Designing a nanobody against an SMI1/KNR4 family protein

The target is an SMI1/KNR4 family protein from Myxococcaceae.

Target sequence: MQLELRSAHVHGAGNERRPLAALCEDEPHVHGELTWTIGERRVPCMGLWGPDDVCLGEWWDELTGAVAALSDRQPYTLDSCEQGDPAFLFERTDASIHLSIVAGMGGGDPHPEWQNAEFAWDDLGAALRRFKHDLRQLLALKGPPTLPEEWEKRFSERV

Starting nanobody, numbered sequentially along the chain: QVQLQESGGGLVQAGGSLRLSCAASGTLSDDASFGWYRQAPGKERELVAGIISSVLTIYADSVKSRFTISRDNAKNTVYLQMNSLKPEDTAVYYCAAFDPAYPDKRYWGQGTQVTVSS

Predicted starting complex, target first:
Amino acid sequence: MQLELRSAHVHGAGNERRPLAALCEDEPHVHGELTWTIGERRVPCMGLWGPDDVCLGEWWDELTGAVAALSDRQPYTLDSCEQGDPAFLFERTDASIHLSIVAGMGGGDPHPEWQNAEFAWDDLGAALRRFKHDLRQLLALKGPPTLPEEWEKRFSERV
Amino acid sequence: QVQLQESGGGLVQAGGSLRLSCAASGTLSDDASFGWYRQAPGKERELVAGIISSVLTIYADSVKSRFTISRDNAKNTVYLQMNSLKPEDTAVYYCAAFDPAYPDKRYWGQGTQVTVSS
Repeated sequence: MQLELRSAHVHGAGNERRPLAALCEDEPHVHGELTWTIGERRVPCMGLWGPDDVCLGEWWDELTGAVAALSDRQPYTLDSCEQGDPAFLFERTDASIHLSIVAGMGGGDPHPEWQNAEFAWDDLGAALRRFKHDLRQLLALKGPPTLPEEWEKRFSERV
Repeated sequence: QVQLQESGGGLVQAGGSLRLSCAASGTLSDDASFGWYRQAPGKERELVAGIISSVLTIYADSVKSRFTISRDNAKNTVYLQMNSLKPEDTAVYYCAAFDPAYPDKRYWGQGTQVTVSS
């Protein structure tokens, strides 16, 4: 499986897209195009307002939580709880992960074509490390010299 | 300590080409990223192109399709191929390196002048 960051921007009020250089404590949210591919299939429903509107901080935090839970053989549900958004259920069986798009707490419907999609457990950790590296370096290249506290906290954690 | 040395700048007519080189000396992590920035007089320094990995490059909209960033890991050298140059590309071009091992540090070269005459 592959997890590819293609772009990022600051998510402003009214869904205004601002340059990464404008990232600050008052506007700390980073959205972008994060493409998740399992086999030849792109995982849908990741973006709030479309495929280039993925909340990158949320996916950073939630995938980190998923890896931790799955290391202990516990299932993990990534649920934004936003109106109309589904949830992503991760389950581990030995060396395999199964991904299902299930009903979200905010009323999003299950995705009938995305039930028990299988990929290797070892691939998830590697893909998450690549996503984290790419986002860190993208902010180093295009972001402000001083990052908001929530991004400093994310970047200080061990990968 | 990492040191960056740019070369390849100069004077060129509009529509011409230049290739900038940035040689890195010292120890950088294998996953370090590089960027080319430019600054015209009286303007802010802006990112022109970046290379994060062998498959992840970024470009400013004003230079897309005309400029290509690349690197030679064996030589620790980053290149900026600049084609179809315009007078608006006139600036001092700086190489920068970003090492994930030292996230608070930014390594900068001294800059090379690119002047595009109309």

All structures and binding effects here are computed predictions, not measurements.

1. What do D31S and S33Y in CDR1 do together with V55L in CDR2? Prediction: the combination is harmful. In the parent sequence, the best design so far, D31 makes a backbone hydrogen bond to target H133, S33 hydrogen-bonds to target Q137, and V55 grazes target R130. The variant has no reliable placement on the target, and no single substitution can be blamed.

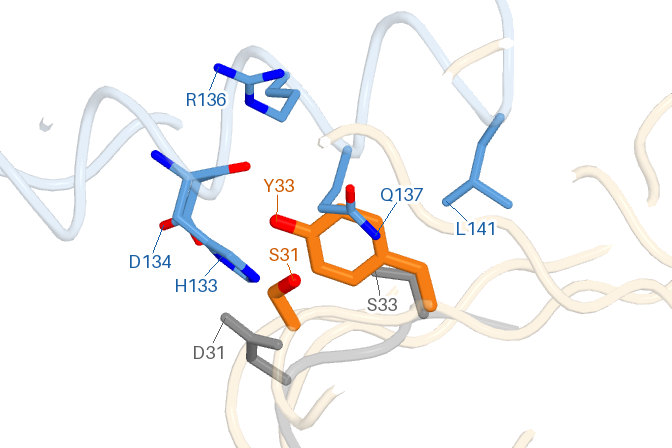
S33Y and D31S are overlaid on the parent's pose, with old side chains gray, new ones orange, and target residues, including H133 and Q137, blue. Dashes in these pictures mark polar contacts in a single prediction; a bond that most other predictions lack is treated as absent in the text.

2. How does P100A in CDR3 fare? Prediction: it comes out behind. P100 rests against target Q137, whereas the alanine variant's binding position is uncertain. Proline's ring may supply both a contact surface and a restraint on the loop's shape.

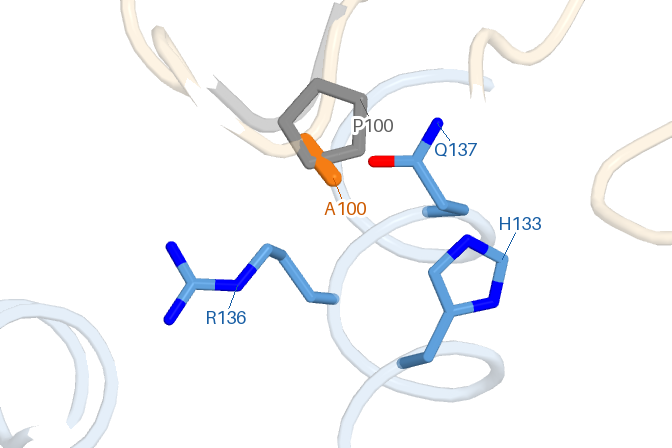
P100A is overlaid on the parent's pose beside target H133, R136 and Q137.

3. What follows from A32T and F34M in CDR1 plus P103L in CDR3? Prediction: the set is harmful. A32 only brushes target Q137, F34 only brushes target L141, and P103 has no consistent partner. The variant cannot be placed with confidence, which these sparse contacts do not explain.

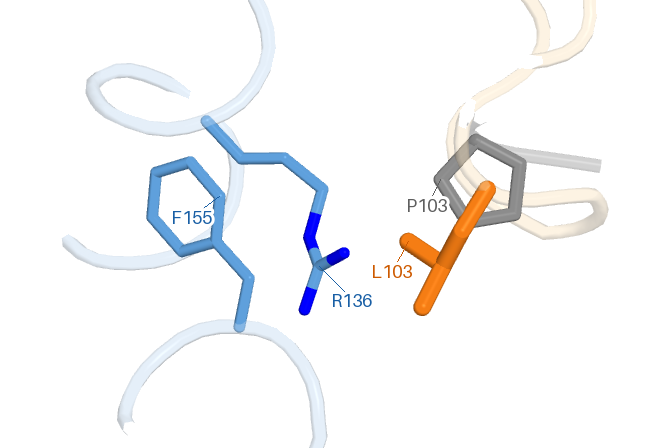
P103L appears on the parent's pose with target R136 and F155.

4. What happens with P100K in CDR3? Prediction: it comes out far behind. The proline lying against target Q137 gives way to a long, flexible, positive side chain, and no dependable binding arrangement emerges. Since alanine also loses, the ring probably matters, and lysine's charge may add a penalty near target R136.

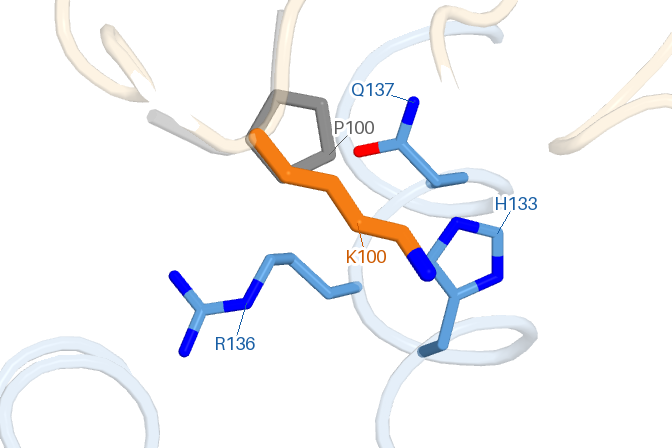
P100K is superimposed on the parent's pose near target H133, R136 and Q137.

5. How do F34Y, L56N and F98S, one in each CDR, perform? Prediction: together they are very harmful. In the parent sequence, F34 skims target L141, L56 leans on target D134, and F98 covers target A140 and L141 while its backbone bonds to target Q137. The variant's placement is unreliable, perhaps because two nonpolar contact residues become polar at once.

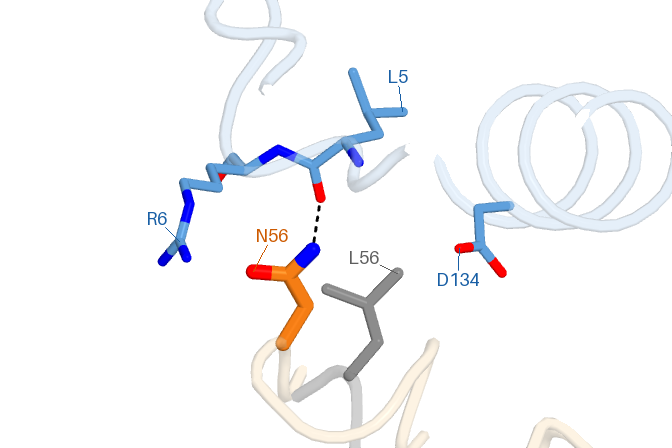
L56N is shown with target L5, R6 and D134.

6. What does V55T in CDR2 change? Prediction: it is helpful. Valine hardly reaches target R130, but threonine forms a hydrogen bond with it. The two side chains have nearly the same branched shape, so the gain probably comes from the hydroxyl, which can accept a hydrogen bond from arginine. V55T enters the parent sequence.

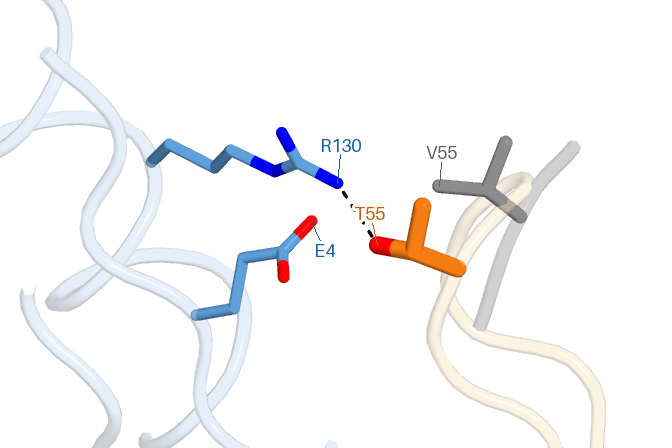
V55T is shown beside target E4 and R130.

7. Where does S33D in CDR1 leave the design? Prediction: it comes out far behind. Serine sits against target Q137 and hydrogen-bonds to it, while the aspartate variant finds no convincing fit. A larger, charged group may be hard to accommodate where a small, neutral hydroxyl meets the target.

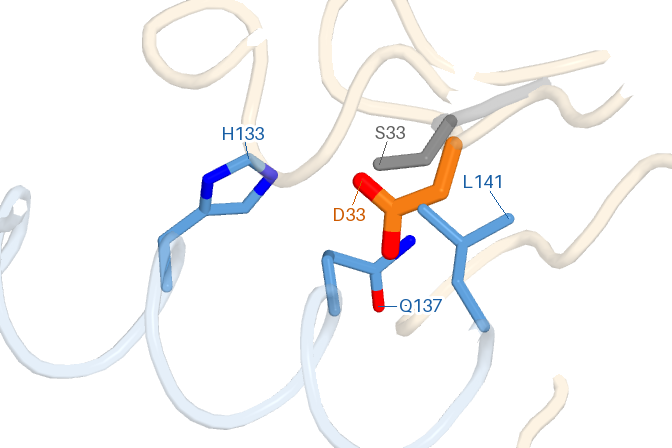
S33D is laid onto the parent's pose with target H133, Q137 and L141.

8. What is the effect of F34W in CDR1, S53N in CDR2 and P100Y in CDR3? Prediction: the trio is very harmful. Beforehand, F34 lightly touches target L141, S53 grazes target R130 and D134, and P100 contacts target Q137. All three grow, so crowding is plausible, as is a cost from losing proline, but the new contacts are too uncertain to read.

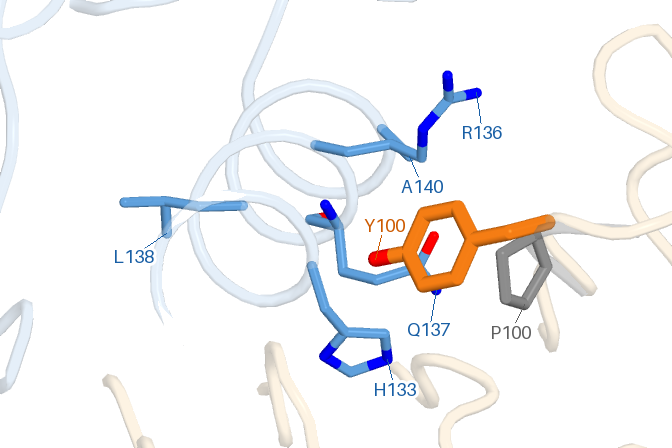
P100Y is overlaid on the parent's pose among target residues including H133, R136 and Q137.

9. How does T55L in CDR2 compare with the parent sequence? Prediction: it comes out behind. Leucine cannot keep threonine's hydrogen bond to target R130 and merely brushes target E4. The binder's neighboring L56 also loses contact with target L5. This supports the inference from round 6 that a small polar side chain suits this charged patch.

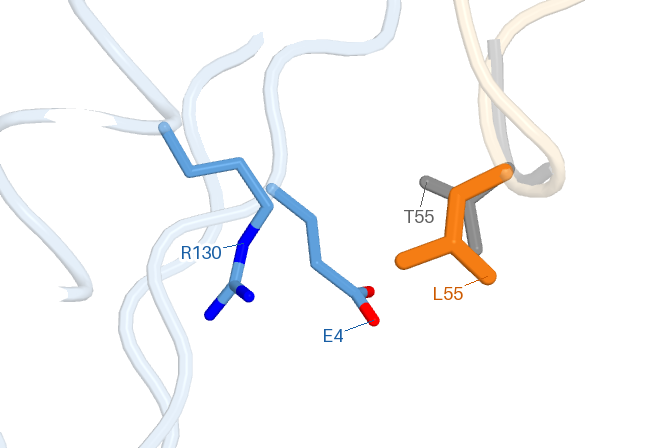
T55L is drawn with target E4 and R130.

10. What comes of A32G in CDR1 with F98V and D104N in CDR3? Prediction: the combination comes out ahead. Binder position 98 keeps its backbone hydrogen bond to target Q137, while its packing shifts from target L141 to A140. Position 32 still only grazes target Q137, and position 104 still lacks a steady partner. Elsewhere, P100 gains contact with target H133, while L47 and I58 lose theirs with target L141. The smaller valine may let the binder settle differently, but its contribution is not isolated. All three substitutions are carried forward.

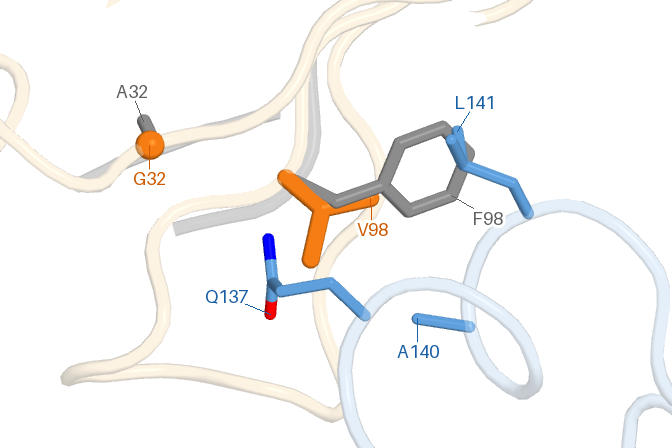
F98V and A32G are shown with target Q137, A140 and L141.

11. Does D99E in CDR3 make a difference? Prediction: it is harmful. Aspartate has no lasting target contact, and glutamate, with the same charge and one more carbon, just reaches target Q137. The contacts do not account for the loss.

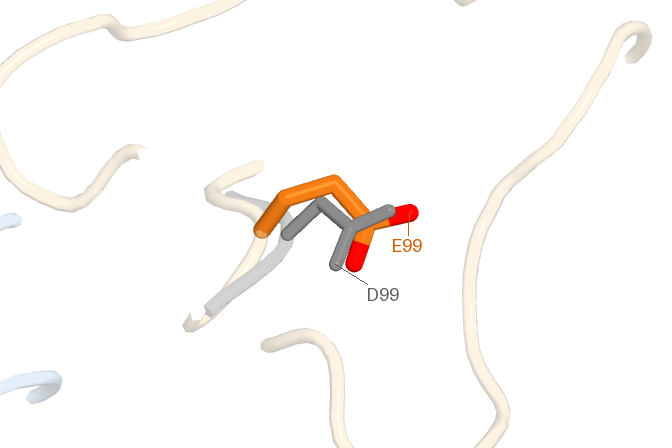
D99E is shown with no target residue close enough to draw.

12. What does T55R do in CDR2? Prediction: it comes out behind. In the current parent sequence, threonine lies against target E4. Arginine forms a salt bridge with target D134 but also presses its positive charge close to target R130. S53 switches its hydrogen bond from target D134 to H133, and L56 loses contact with target L5 and D134. Repulsion and these CDR2 changes appear to outweigh the gains, which include an S33 backbone bond to target Q137 and renewed L47 contact with target L141.

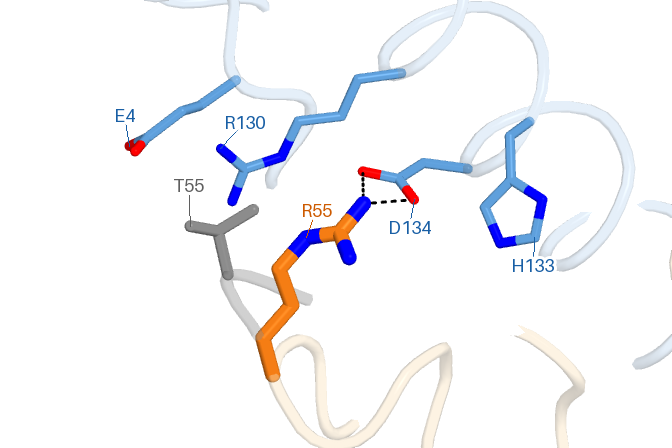
T55R is drawn among target E4, R130, H133 and D134.

13. How does the design respond to R106K in CDR3? Prediction: the substitution is helpful. Arginine hydrogen-bonds to the backbone of target A140, whereas lysine keeps the positive charge but only skims target A140 and L141. The contacts offer no clear reason for the improvement. R106K joins the parent sequence.

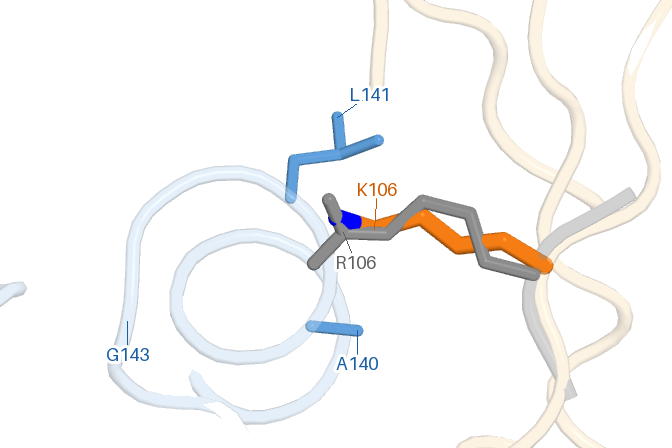
R106K appears beside target A140, L141 and G143.

14. What happens when S33A in CDR1 accompanies I52M and S53F in CDR2? Prediction: the variant comes out far behind. In the parent sequence, S33 and S53 hydrogen-bond to target Q137 and D134, respectively, and I52 nestles against target D134, Q137, L138 and L141. No trustworthy placement emerges afterward. Removing two hydroxyls and reshaping a central nonpolar contact could each contribute.

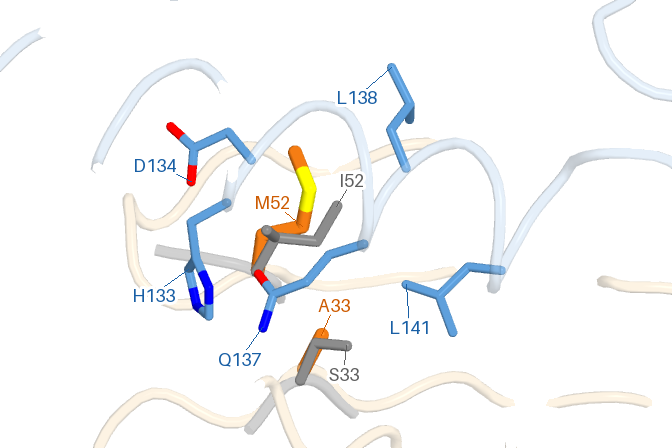
I52M and S33A are shown with target H133, D134, Q137, L138 and L141.

15. How does V98I in CDR3 turn out? Prediction: it is harmful. Isoleucine retains valine's backbone bond to target Q137 and its packing against target Q137 and A140, and it also reaches target L141. However, S53 loses its hydrogen bond to target D134. The extra bulk may shift the binder enough to disturb another loop.

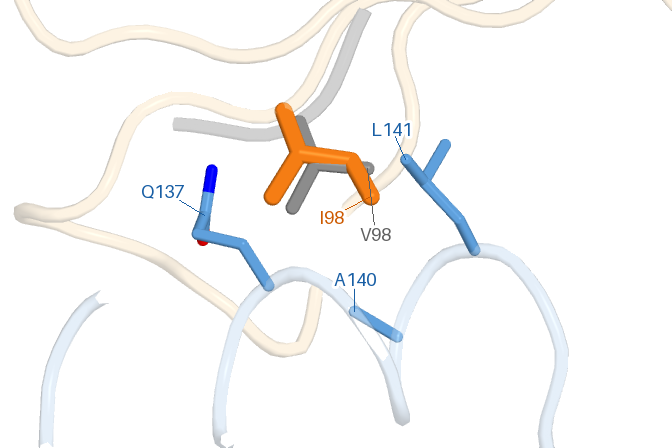
V98I is drawn with target Q137, A140 and L141.

16. What results from D31F in CDR1? Prediction: it comes out behind. D31 rests on target H133 and bonds to it through the backbone, but phenylalanine holds no steady contact. Also lost are the S53 bond to target D134, the T55 contact with target E4 and the V98 backbone bond to target Q137. Losses across all three loops suggest that the whole binder shifts.

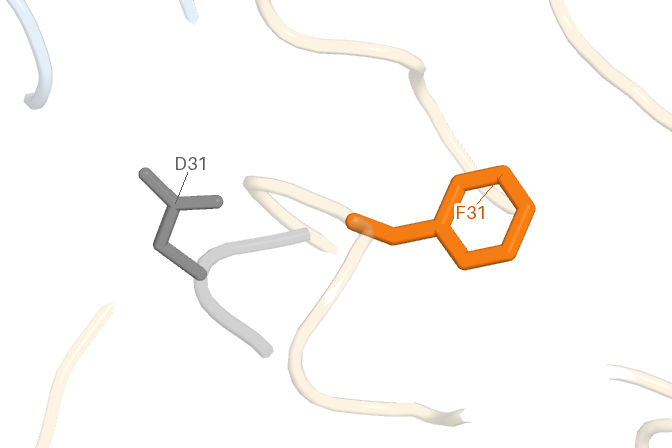
D31F is shown with the old binder laid onto the new pose and no target residue close enough to draw.

17. How do G32N in CDR1 and S54R and L56Y in CDR2 fare together? Prediction: they are very harmful. In the parent sequence, G32 grazes target Q137, S54 hydrogen-bonds to target R130, and L56 fits against target L5, R6 and D134. The variant's position is uncertain. Repulsion between the new arginine and target R130 is one possible cause, and crowding by tyrosine is another.

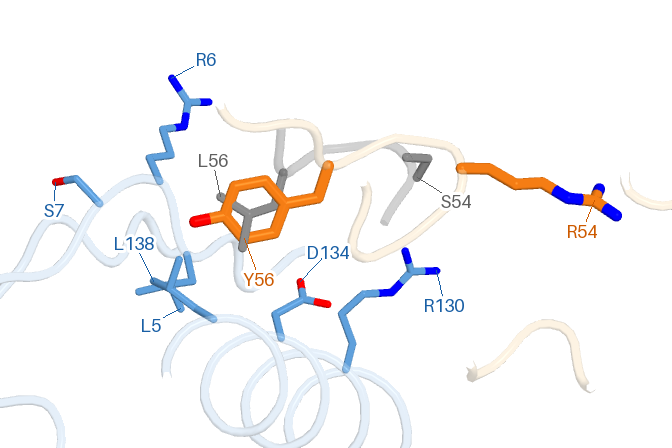
L56Y and S54R appear with target residues including L5, R6, R130 and D134.

18. What does F34Y in CDR1 do alone? Prediction: it is harmless, leaving the design about level. Both rings make only glancing contact with target L141, and the parent sequence keeps phenylalanine. This hints that L56N or F98S matters more in round 5, although that round has a different parent sequence.

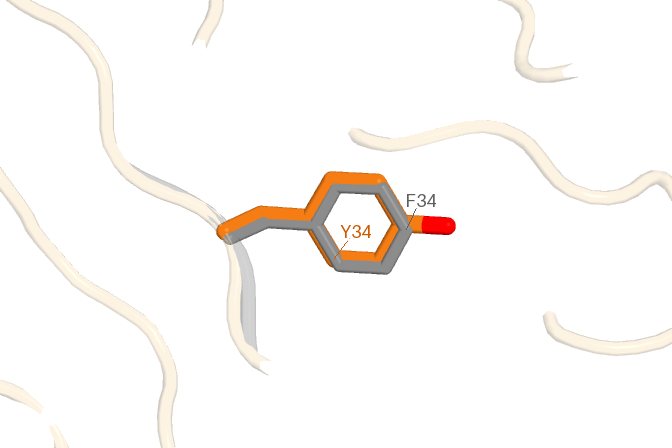
F34Y is shown with no target residue near enough to include.

The best design comes from round 13 and carries A32G, V55T, F98V, D104N and R106K. It comes out far ahead of the starting nanobody in the prediction, with moderate confidence in its modeled interface.

Final sequence: QVQLQESGGGLVQAGGSLRLSCAASGTLSDDGSFGWYRQAPGKERELVAGIISSTLTIYADSVKSRFTISRDNAKNTVYLQMNSLKPEDTAVYYCAAVDPAYPNKKYWGQGTQVTVSS

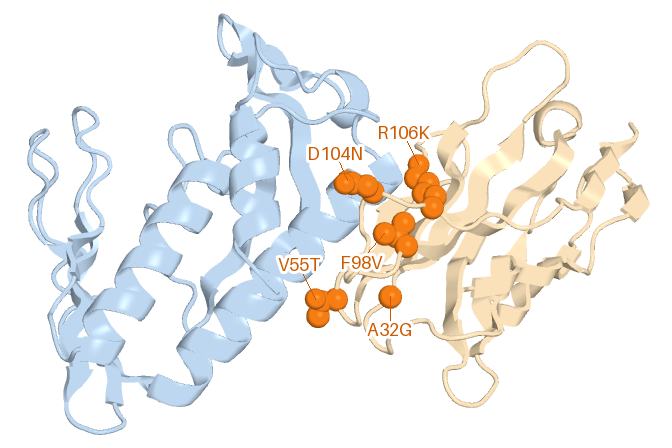
The whole final complex shows the target in pale blue and the binder in pale orange, with side chains that differ from the start as orange spheres.

The predictions favor a binder that meets the target's helical surface from R130 to K142 with small polar groups and compact nonpolar ones. On the polar side, they favor D31 against target H133, serine at 33 for target Q137, serine at 53 for target D134, and S54 and T55 for target R130. Single substitutions support the choices at 31, 33 and 55, while 53 and 54 change only in combinations.

For packing, the favored design keeps I52, I58 and framework L47 around target L138, L141 and K142, with L56 reaching target strand residues L5 and R6. Framework Y37 adds a hydrogen bond to the backbone of target L141. In CDR3, the predictions prefer valine to isoleucine at 98, beside target Q137 and A140, and proline at 100, against target H133 and Q137. P103 contacts target R136, and lysine is preferred to arginine at binder position 106.

The predictions argue against replacing the binder's P100, or placing aspartate at 33, phenylalanine at 31, or leucine or arginine at 55. They also favor preserving contacts across the loops, since an added contact, even a salt bridge, can accompany weaker predicted binding.